The target is a DNA-binding transcriptional regulator of the MarR family, from Pseudomonadota, and the binder is a nanobody.

Target sequence: MEAFFFGYQAFTAKPDEMLARRGLSRVHHRILFFIARYPGLSVKELLGYLGVSKQALSTPLRQLVEMRLVQSVTAEDDKRKRLLGFTAEGAKLEQALRREQARILQRVFAETGEQAVEGWLAVNRALSAGRLAGGEED
Starting nanobody sequence: EVQLVESGGGLVQAGGSLRLSCVASGITISNNWMAWYRQPPGNERDWVATIVRSYTRYADSVKGRFTVSRDNAKNTLYLQMNSLEPEDTATYYCWDQSSNIWGQGTLVTVSS

The complexes and the verdicts on binding alike come from computed structures, not from measurements. Residues are numbered sequentially along each chain as shown.

## Step 1: Thr50 to Tyr

The predicted consequence of Thr50 to Tyr for complex formation with the target is a loss, so the starting design remains the parent. Binder residue 50 is in CDR2, where the parent's small Thr packs against target Val73, on a β-strand. With Tyr in its place, the model gives no reliable placement for the side chain, and no replacement contact can be read. A likely reason is size: the large aromatic ring may not fit where a small side chain did.

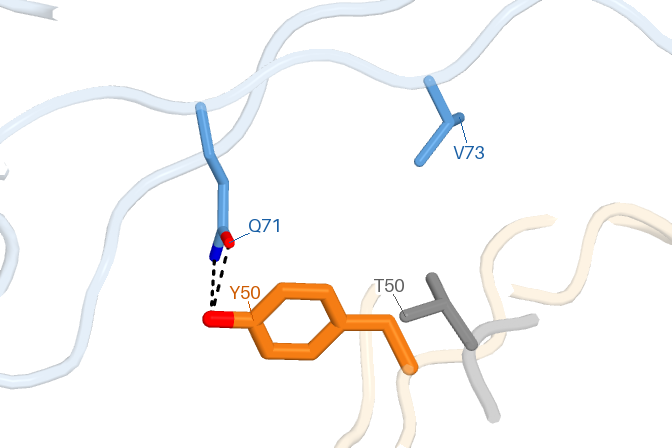
Close-up of the binder's Thr50 to Tyr change, with the old side chain in gray, the new one in orange and target residues Gln71 and Val73 in blue. Each close-up shows one of several predicted models, with close polar atoms joined by dashes; the text goes by what most predictions agree on, which may be fewer bonds.

## Step 2: Asn32 to Leu and Thr56 to Ile

Carrying Asn32 to Leu and Thr56 to Ile, the nanobody is probably a much stronger binder than the parent, and it becomes the new parent. Residue 32, in CDR1, has no lasting contact with the target before or after. Residue 56, in CDR2, trades a marginal touch on target Glu76 for an equally marginal one on Val73.

The clearer differences are at unchanged binder residues: Trp33 gains a hydrogen bond to the backbone of target Phe86, and Gln97 now packs against Pro39. Both changes replace a polar side chain with a greasy one, which may help indirectly, but the direct contacts do not explain so large a gain. Made together, the two cannot be credited separately.

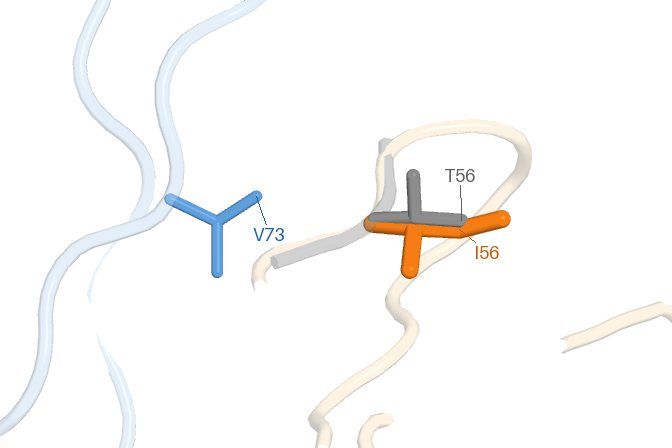
Close-up of the Thr56 to Ile change beside target Val73, with the old binder laid onto the new pose.

## Step 3: Ile56 to Thr and Ser98 to Gln

With Ile56 to Thr and Ser98 to Gln applied, binding to the target is presumably much reduced, and the parent is kept. In CDR2, residue 56 touches target Val73 only lightly, whether it is Ile or Thr. In CDR3, the parent's Ser98 grazes Pro39, in a target loop, while the longer Gln finds no stable partner. The whole binder also settles differently on the target. The bulk and polarity of Gln may disturb this edge of CDR3, but the return to Thr could equally contribute, and the step does not separate them.

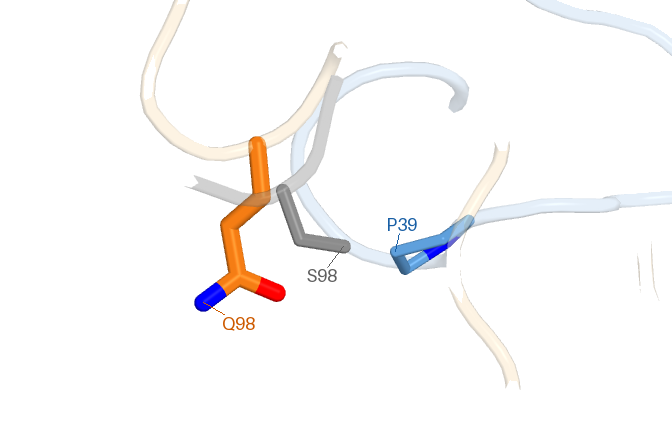
Close-up of the Ser98 to Gln change beside target Pro39.

## Step 4: Gln97 to Glu

For Gln97 to Glu, the predicted consequence for complex formation is a loss, and the parent stays in place. This CDR3 residue is well used in the parent: Gln97 hydrogen-bonds to the backbone of target Ile35 and Phe86 and packs on Pro39 and Phe86. Glu keeps the Phe86 contacts but loses those to Ile35 and Pro39. Thr50 picks up packing on Val73, which evidently does not compensate. The two side chains are similar in size, so the likely problem is exchanging a neutral amide for a negative charge.

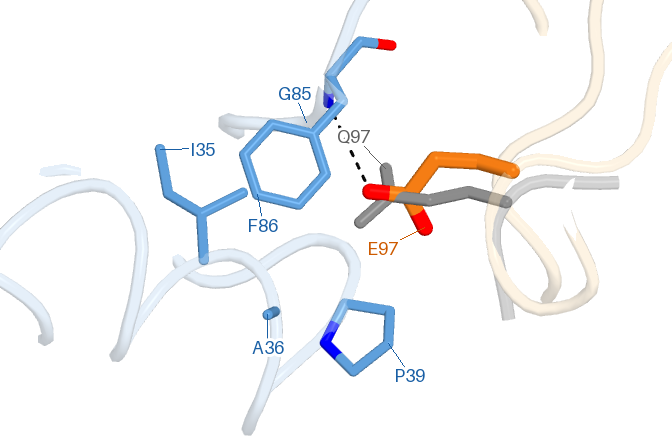
Close-up of the Gln97 to Glu change, with target residues Ile35, Ala36, Pro39, Gly85 and Phe86.

## Step 5: Ser98 to Gly

Carrying Ser98 to Gly, the nanobody is probably no different a binder from the parent, which is retained. The CDR3 residue brushes target Pro39 in both versions, so removing the small hydroxyl-bearing side chain costs little there. Around it, Thr50 gains packing on Val73 and Gln97 gains packing on Gly85, while Asn100 loses its packing on Gln95. These shifts appear to balance out. The side chain of Ser98 seems to contribute little of its own.

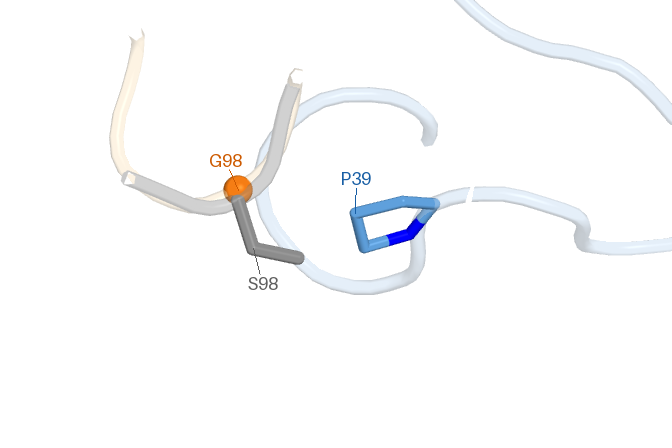
Close-up of the Ser98 to Gly change beside target Pro39.

## Step 6: Trp33 to Thr and Arg53 to Ile

With Trp33 to Thr and Arg53 to Ile applied, binding is presumably reduced by a wide margin, and the parent is unchanged. In CDR1, the parent's Trp33 lies across target residues Gly40, Gln71, Val73, Leu83, Leu84 and Gly85 and hydrogen-bonds to the backbone of Phe86. In CDR2, Arg53 packs on Leu83. In the variant, neither new side chain can be placed with any certainty. Thr is far too small to cover what the Trp ring covers, which probably accounts for part of the loss; the share due to Arg53 remains open here.

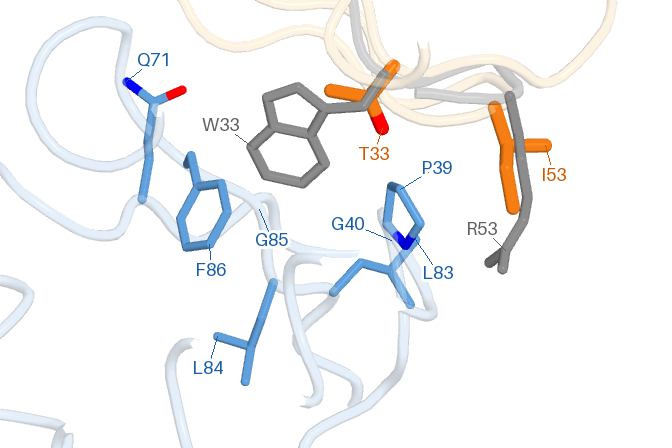
Close-up of the Trp33 to Thr and Arg53 to Ile changes, laid onto the earlier design's pose, with target residues Pro39, Gly40, Gln71, Leu83, Leu84, Gly85 and Phe86.

## Step 7: Trp95 to Leu

The predicted consequence of Trp95 to Leu for complex formation is a large loss, so the parent holds. Trp95 belongs to CDR3 and packs on target Phe86, Thr87, Ala88 and Ala91, where a strand runs through a short loop into a helix. The Leu variant yields no dependable position for the side chain. Leu is hydrophobic too, so greasiness alone does not seem to be enough; the breadth of the aromatic ring is probably what this surface of small residues needs.

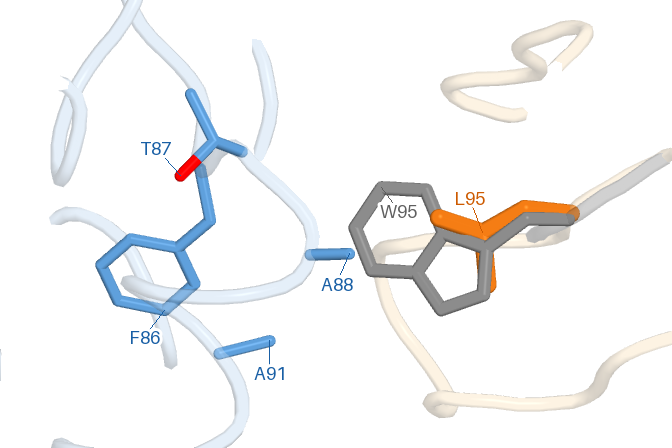
Close-up of the Trp95 to Leu change, laid onto the earlier design's pose, with target residues Phe86, Thr87, Ala88 and Ala91.

## Step 8: Asn100 to Ser

Carrying Asn100 to Ser, the nanobody is probably about as good a binder as the parent, which is not replaced. In CDR3, Asn100 both hydrogen-bonds to and packs on target Gln95, a helix residue. Ser keeps the hydrogen bond and gives up the packing. Both side chains are small and polar, which probably explains why the exchange is tolerated.

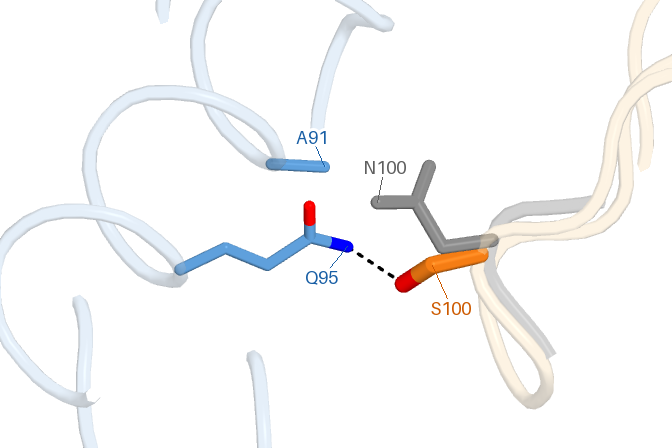
Close-up of the Asn100 to Ser change, with target residues Ala91 and Gln95.

## Step 9: Val52 to Leu

With Val52 to Leu applied, binding to the target is presumably much reduced, and the parent remains. Val52, in CDR2, packs on target Val73. Leu reaches Gly40 and Leu83 instead, Tyr55 moves onto Val73, and Arg53 loses its packing on Leu83. The new side chain therefore makes more contacts than the old one, yet the prediction is far worse. The extra bulk probably displaces its neighbors in a tightly packed spot.

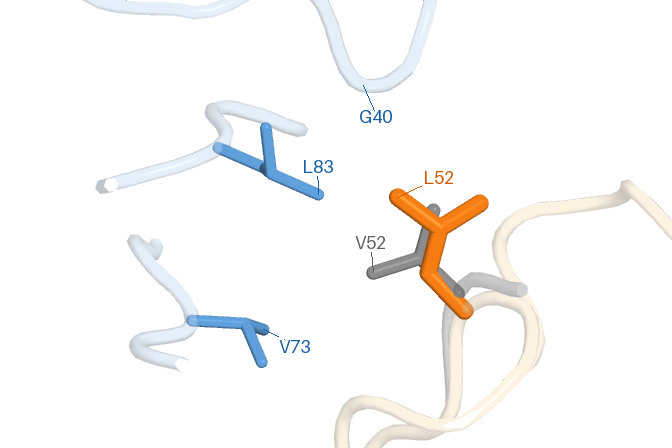
Close-up of the Val52 to Leu change, with target residues Gly40, Val73 and Leu83.

## Step 10: Trp33 to Ser

Trp33 to Ser has a large loss as its predicted consequence for complex formation, and the parent stands. This change tests CDR1 residue 33 alone. The parent's Trp packs across Gly40 and the target strands from Gln71 to Gly85, and bonds to the backbone of Phe86; Ser gives no trustworthy contact at all. A small polar side chain cannot replace a broad aromatic one here, so losing Trp33 appears sufficient by itself to undermine the predicted complex.

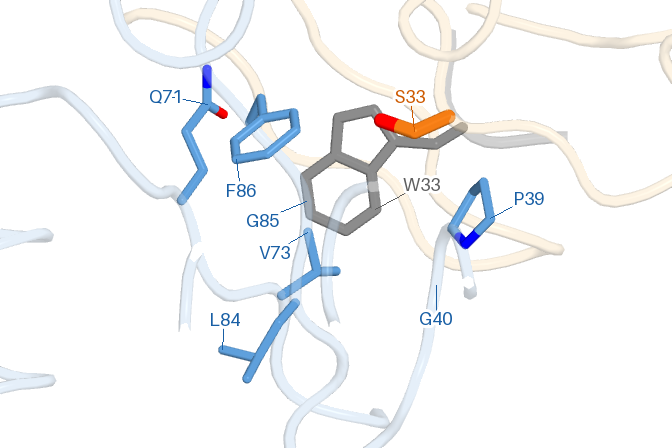
Close-up of the Trp33 to Ser change, with target residues Pro39, Gly40, Gln71, Val73, Leu84, Gly85 and Phe86.

## Step 11: Tyr55 to Ile

Carrying Tyr55 to Ile, the nanobody is probably a far weaker binder than the parent, which is kept. In CDR2, Tyr55 packs on target Ala75 and Leu83. Ile packs on both, and on Val73 and Thr74 as well. Other gains follow: Leu32 meets Pro39, Arg53 forms a salt bridge with target Glu45, and Gln97 packs on Gly85. Against these, Trp33 loses its packing on Gly40 and Leu83 and its hydrogen bond to Phe86. The damage to Trp33 is the likeliest reason for the result, and it outweighs a longer list of contacts.

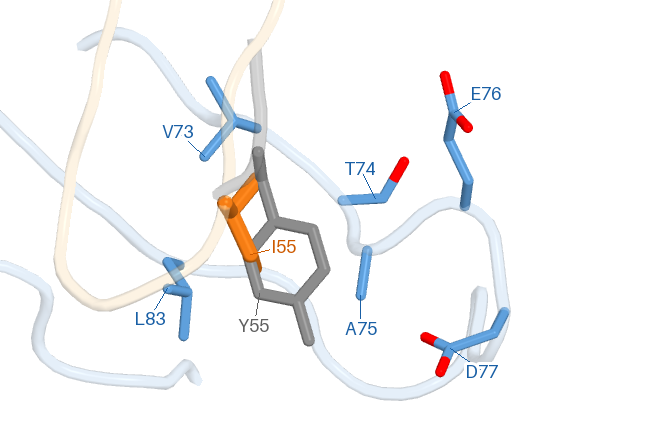
Close-up of the Tyr55 to Ile change, with target residues Val73, Thr74, Ala75, Glu76, Asp77 and Leu83.

## Step 12: Arg53 to Thr

With Arg53 to Thr applied, binding is presumably reduced, and heavily; the parent carries on. This CDR2 change tests residue 53 by itself. Arg53 packs on target Leu83, and the Thr that replaces it cannot be positioned with confidence. Thr is much shorter and uncharged, so it probably cannot reach what the long Arg side chain reaches.

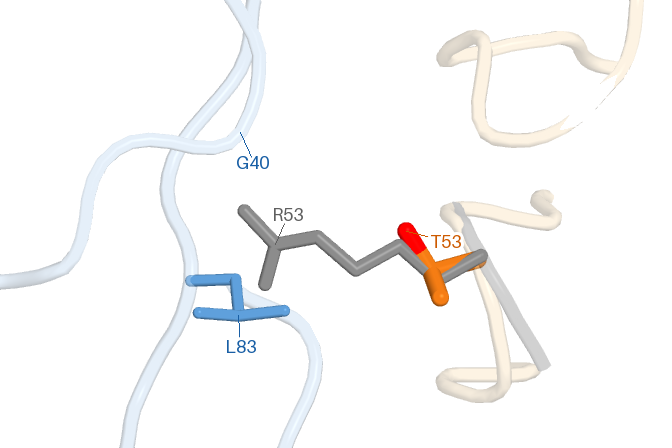
Close-up of the Arg53 to Thr change, laid onto the earlier design's pose, with target residues Gly40 and Leu83.

## Step 13: Val52 to Thr

The predicted consequence of Val52 to Thr for complex formation is a large loss, and the parent is not displaced. Val and Thr are nearly the same size, so this CDR2 change mostly swaps a methyl group for a hydroxyl. The parent's packing on target Val73 is no longer seen with any assurance. Polarity is the probable fault, since Val73 offers a greasy side chain.

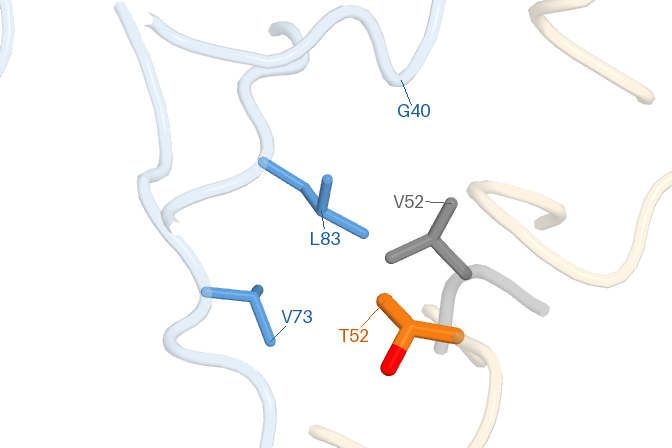
Close-up of the Val52 to Thr change, with target residues Gly40, Val73 and Leu83.

## Step 14: Tyr55 to Glu

Carrying Tyr55 to Glu, the nanobody is probably a stronger binder than the parent, and it takes over as parent. At this CDR2 position, Glu keeps the packing on target Ala75, gives up Leu83 and gains a hydrogen bond to the backbone of Glu76, in a loop. A charged, polar side chain probably suits this exposed loop better than a ring, even though the neighboring target residue is itself acidic.

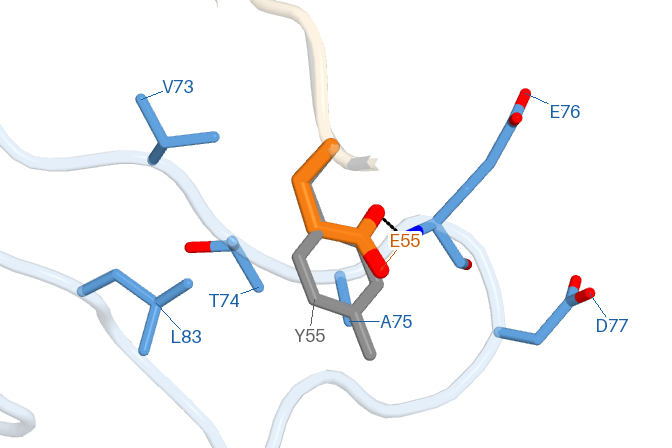
Close-up of the Tyr55 to Glu change, with target residues Val73, Thr74, Ala75, Glu76, Asp77 and Leu83.

## Step 15: Ile56 to Tyr

With Ile56 to Tyr applied, binding to the target is presumably maintained, and the parent stays as it is. Residue 56, in CDR2, makes the same faint contact with target Val73 in either form. The much larger aromatic side chain neither finds a new partner nor disrupts the old ones, probably because there is room for it at the edge of the interface.

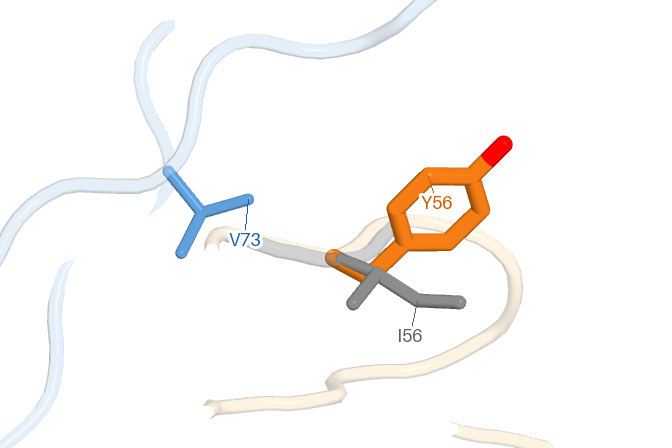
Close-up of the Ile56 to Tyr change beside target Val73.

## Step 16: Glu55 to Leu

For Glu55 to Leu, the predicted consequence for complex formation is a large loss, and the parent is retained. Leu packs on target Ala75 and Leu83 but cannot make Glu's hydrogen bond to the backbone of Glu76. Elsewhere, Trp33 loses its bond to Phe86, and framework Tyr37 loses both its hydrogen bond to the backbone of Ala88 and its packing there. New CDR3 contacts from Gln97, Ser99 and Asn100 do not make up for this. The missing polar group is the probable cause.

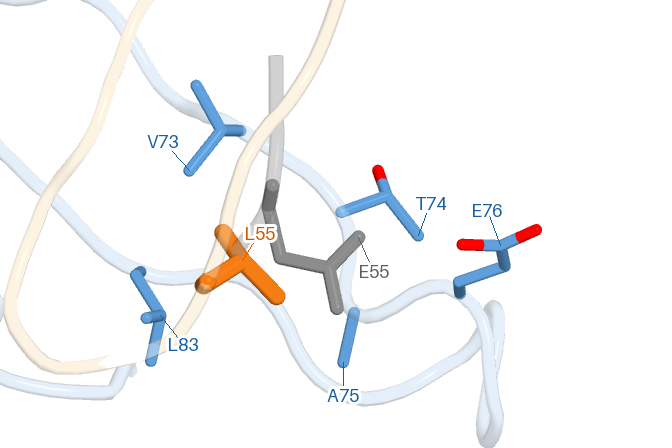
Close-up of the Glu55 to Leu change, with target residues Val73, Thr74, Ala75, Glu76 and Leu83.

## Step 17: Arg57 to Ala

Carrying Arg57 to Ala, the nanobody is probably a better binder than the parent, and it becomes the parent. In CDR2, Arg57 hydrogen-bonds to the backbone of target Ser72 and packs on Val73; Ala keeps only the packing. The binder shifts on the target. Tyr37 exchanges its Ala88 contacts for a hydrogen bond to Gln71, Trp47 packs on Val73, and Val52 packs on Pro39, while Trp33 loses its bond to Phe86. Removing a bulky charged side chain may allow this closer fit, though the mixed contacts do not prove it.

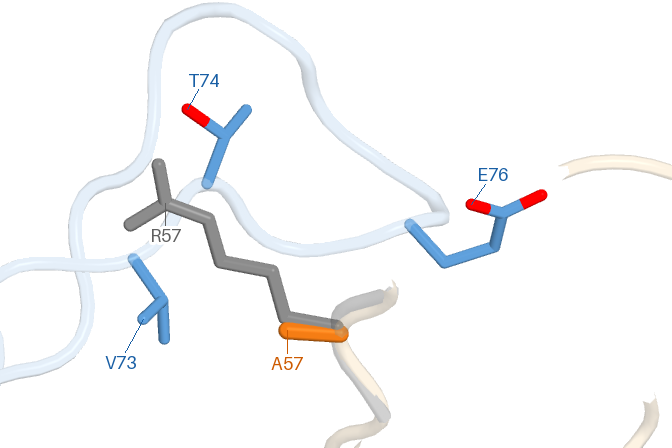
Close-up of the Arg57 to Ala change, with the old binder laid onto the new pose and target residues Val73, Thr74 and Glu76.

## Step 18: Val52 to Pro

With Val52 to Pro applied, binding is presumably much reduced, and the parent is kept. In this parent, Val52 packs on target Pro39 and Gly40; Pro packs on Val73 instead, and the binder moves again. Tyr37 loses its bond to Gln71, Trp47 its packing on Val73, and Arg53 a hydrogen bond to the backbone of Pro39. Pro is hydrophobic, but its rigid ring restricts the backbone, which probably unsettles the loop.

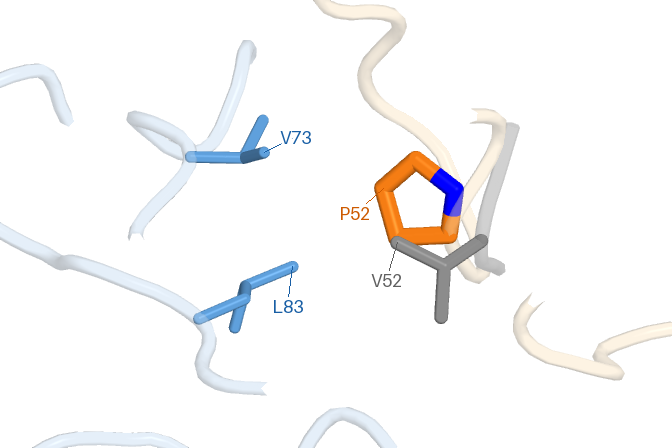
Close-up of the Val52 to Pro change, with the old binder laid onto the new pose and target residues Val73 and Leu83.

## The best design and what this target wants

The best design overall is the parent from step 17, which carries Leu32, Glu55, Ile56 and Ala57 and is predicted to bind far better than the start.

Final nanobody sequence: EVQLVESGGGLVQAGGSLRLSCVASGITISNLWMAWYRQPPGNERDWVATIVRSEIAYADSVKGRFTVSRDNAKNTLYLQMNSLEPEDTATYYCWDQSSNIWGQGTLVTVSS

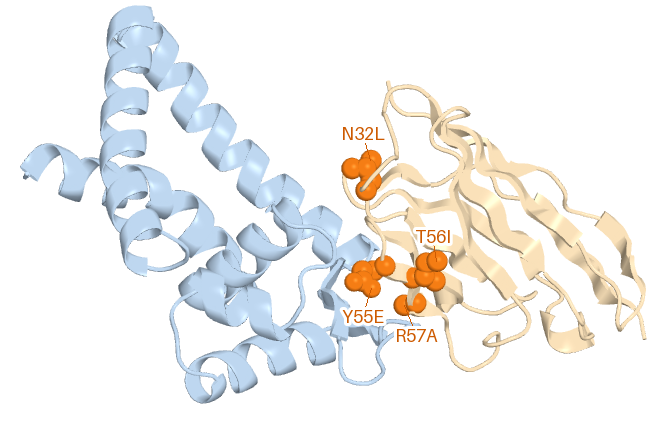
The whole final complex, with the target in pale blue, the binder in pale orange and the side chains that differ from the start as orange spheres.

The predictions favor a binder built around two Trp side chains. Trp33 covers the target's strand surface from Gln71 to Gly85, beside Gly40, and Trp95 covers Phe86, Thr87 and Ala88. Ser at 33 and Leu at 95 are each predicted to cost a great deal.

Between them, position 52 calls for Val: larger Leu, polar Thr and rigid Pro all fare far worse. Position 53 favors the long, charged Arg, which hydrogen-bonds to the backbone of Pro39 in the final model; Thr is a poor substitute. At 97, neutral Gln is preferred to Glu.

Position 55 faces the loop around Ala75, Glu76 and Lys81 and favors an acidic side chain. In the final model, Glu55 forms a salt bridge with Lys81. Tyr is second best, while Ile and Leu are much worse despite packing well. At 57, small Ala is preferred to Arg, and at 50, Thr to bulky Tyr.

Other positions are more forgiving. Tyr does as well as Ile at 56, Gly as well as Ser at 98, and Ser as well as Asn at 100. Leu32 and Ile56 arrived together with a large predicted gain, so their separate worth is unknown, as is the blame for Gln98, tried only alongside Thr56.

What to avoid, on these predictions, is shrinking the Trp residues, altering Val52, or placing a purely greasy side chain at 55. Counting contacts is also a poor guide, because several variants gain some and are still predicted to bind far less well.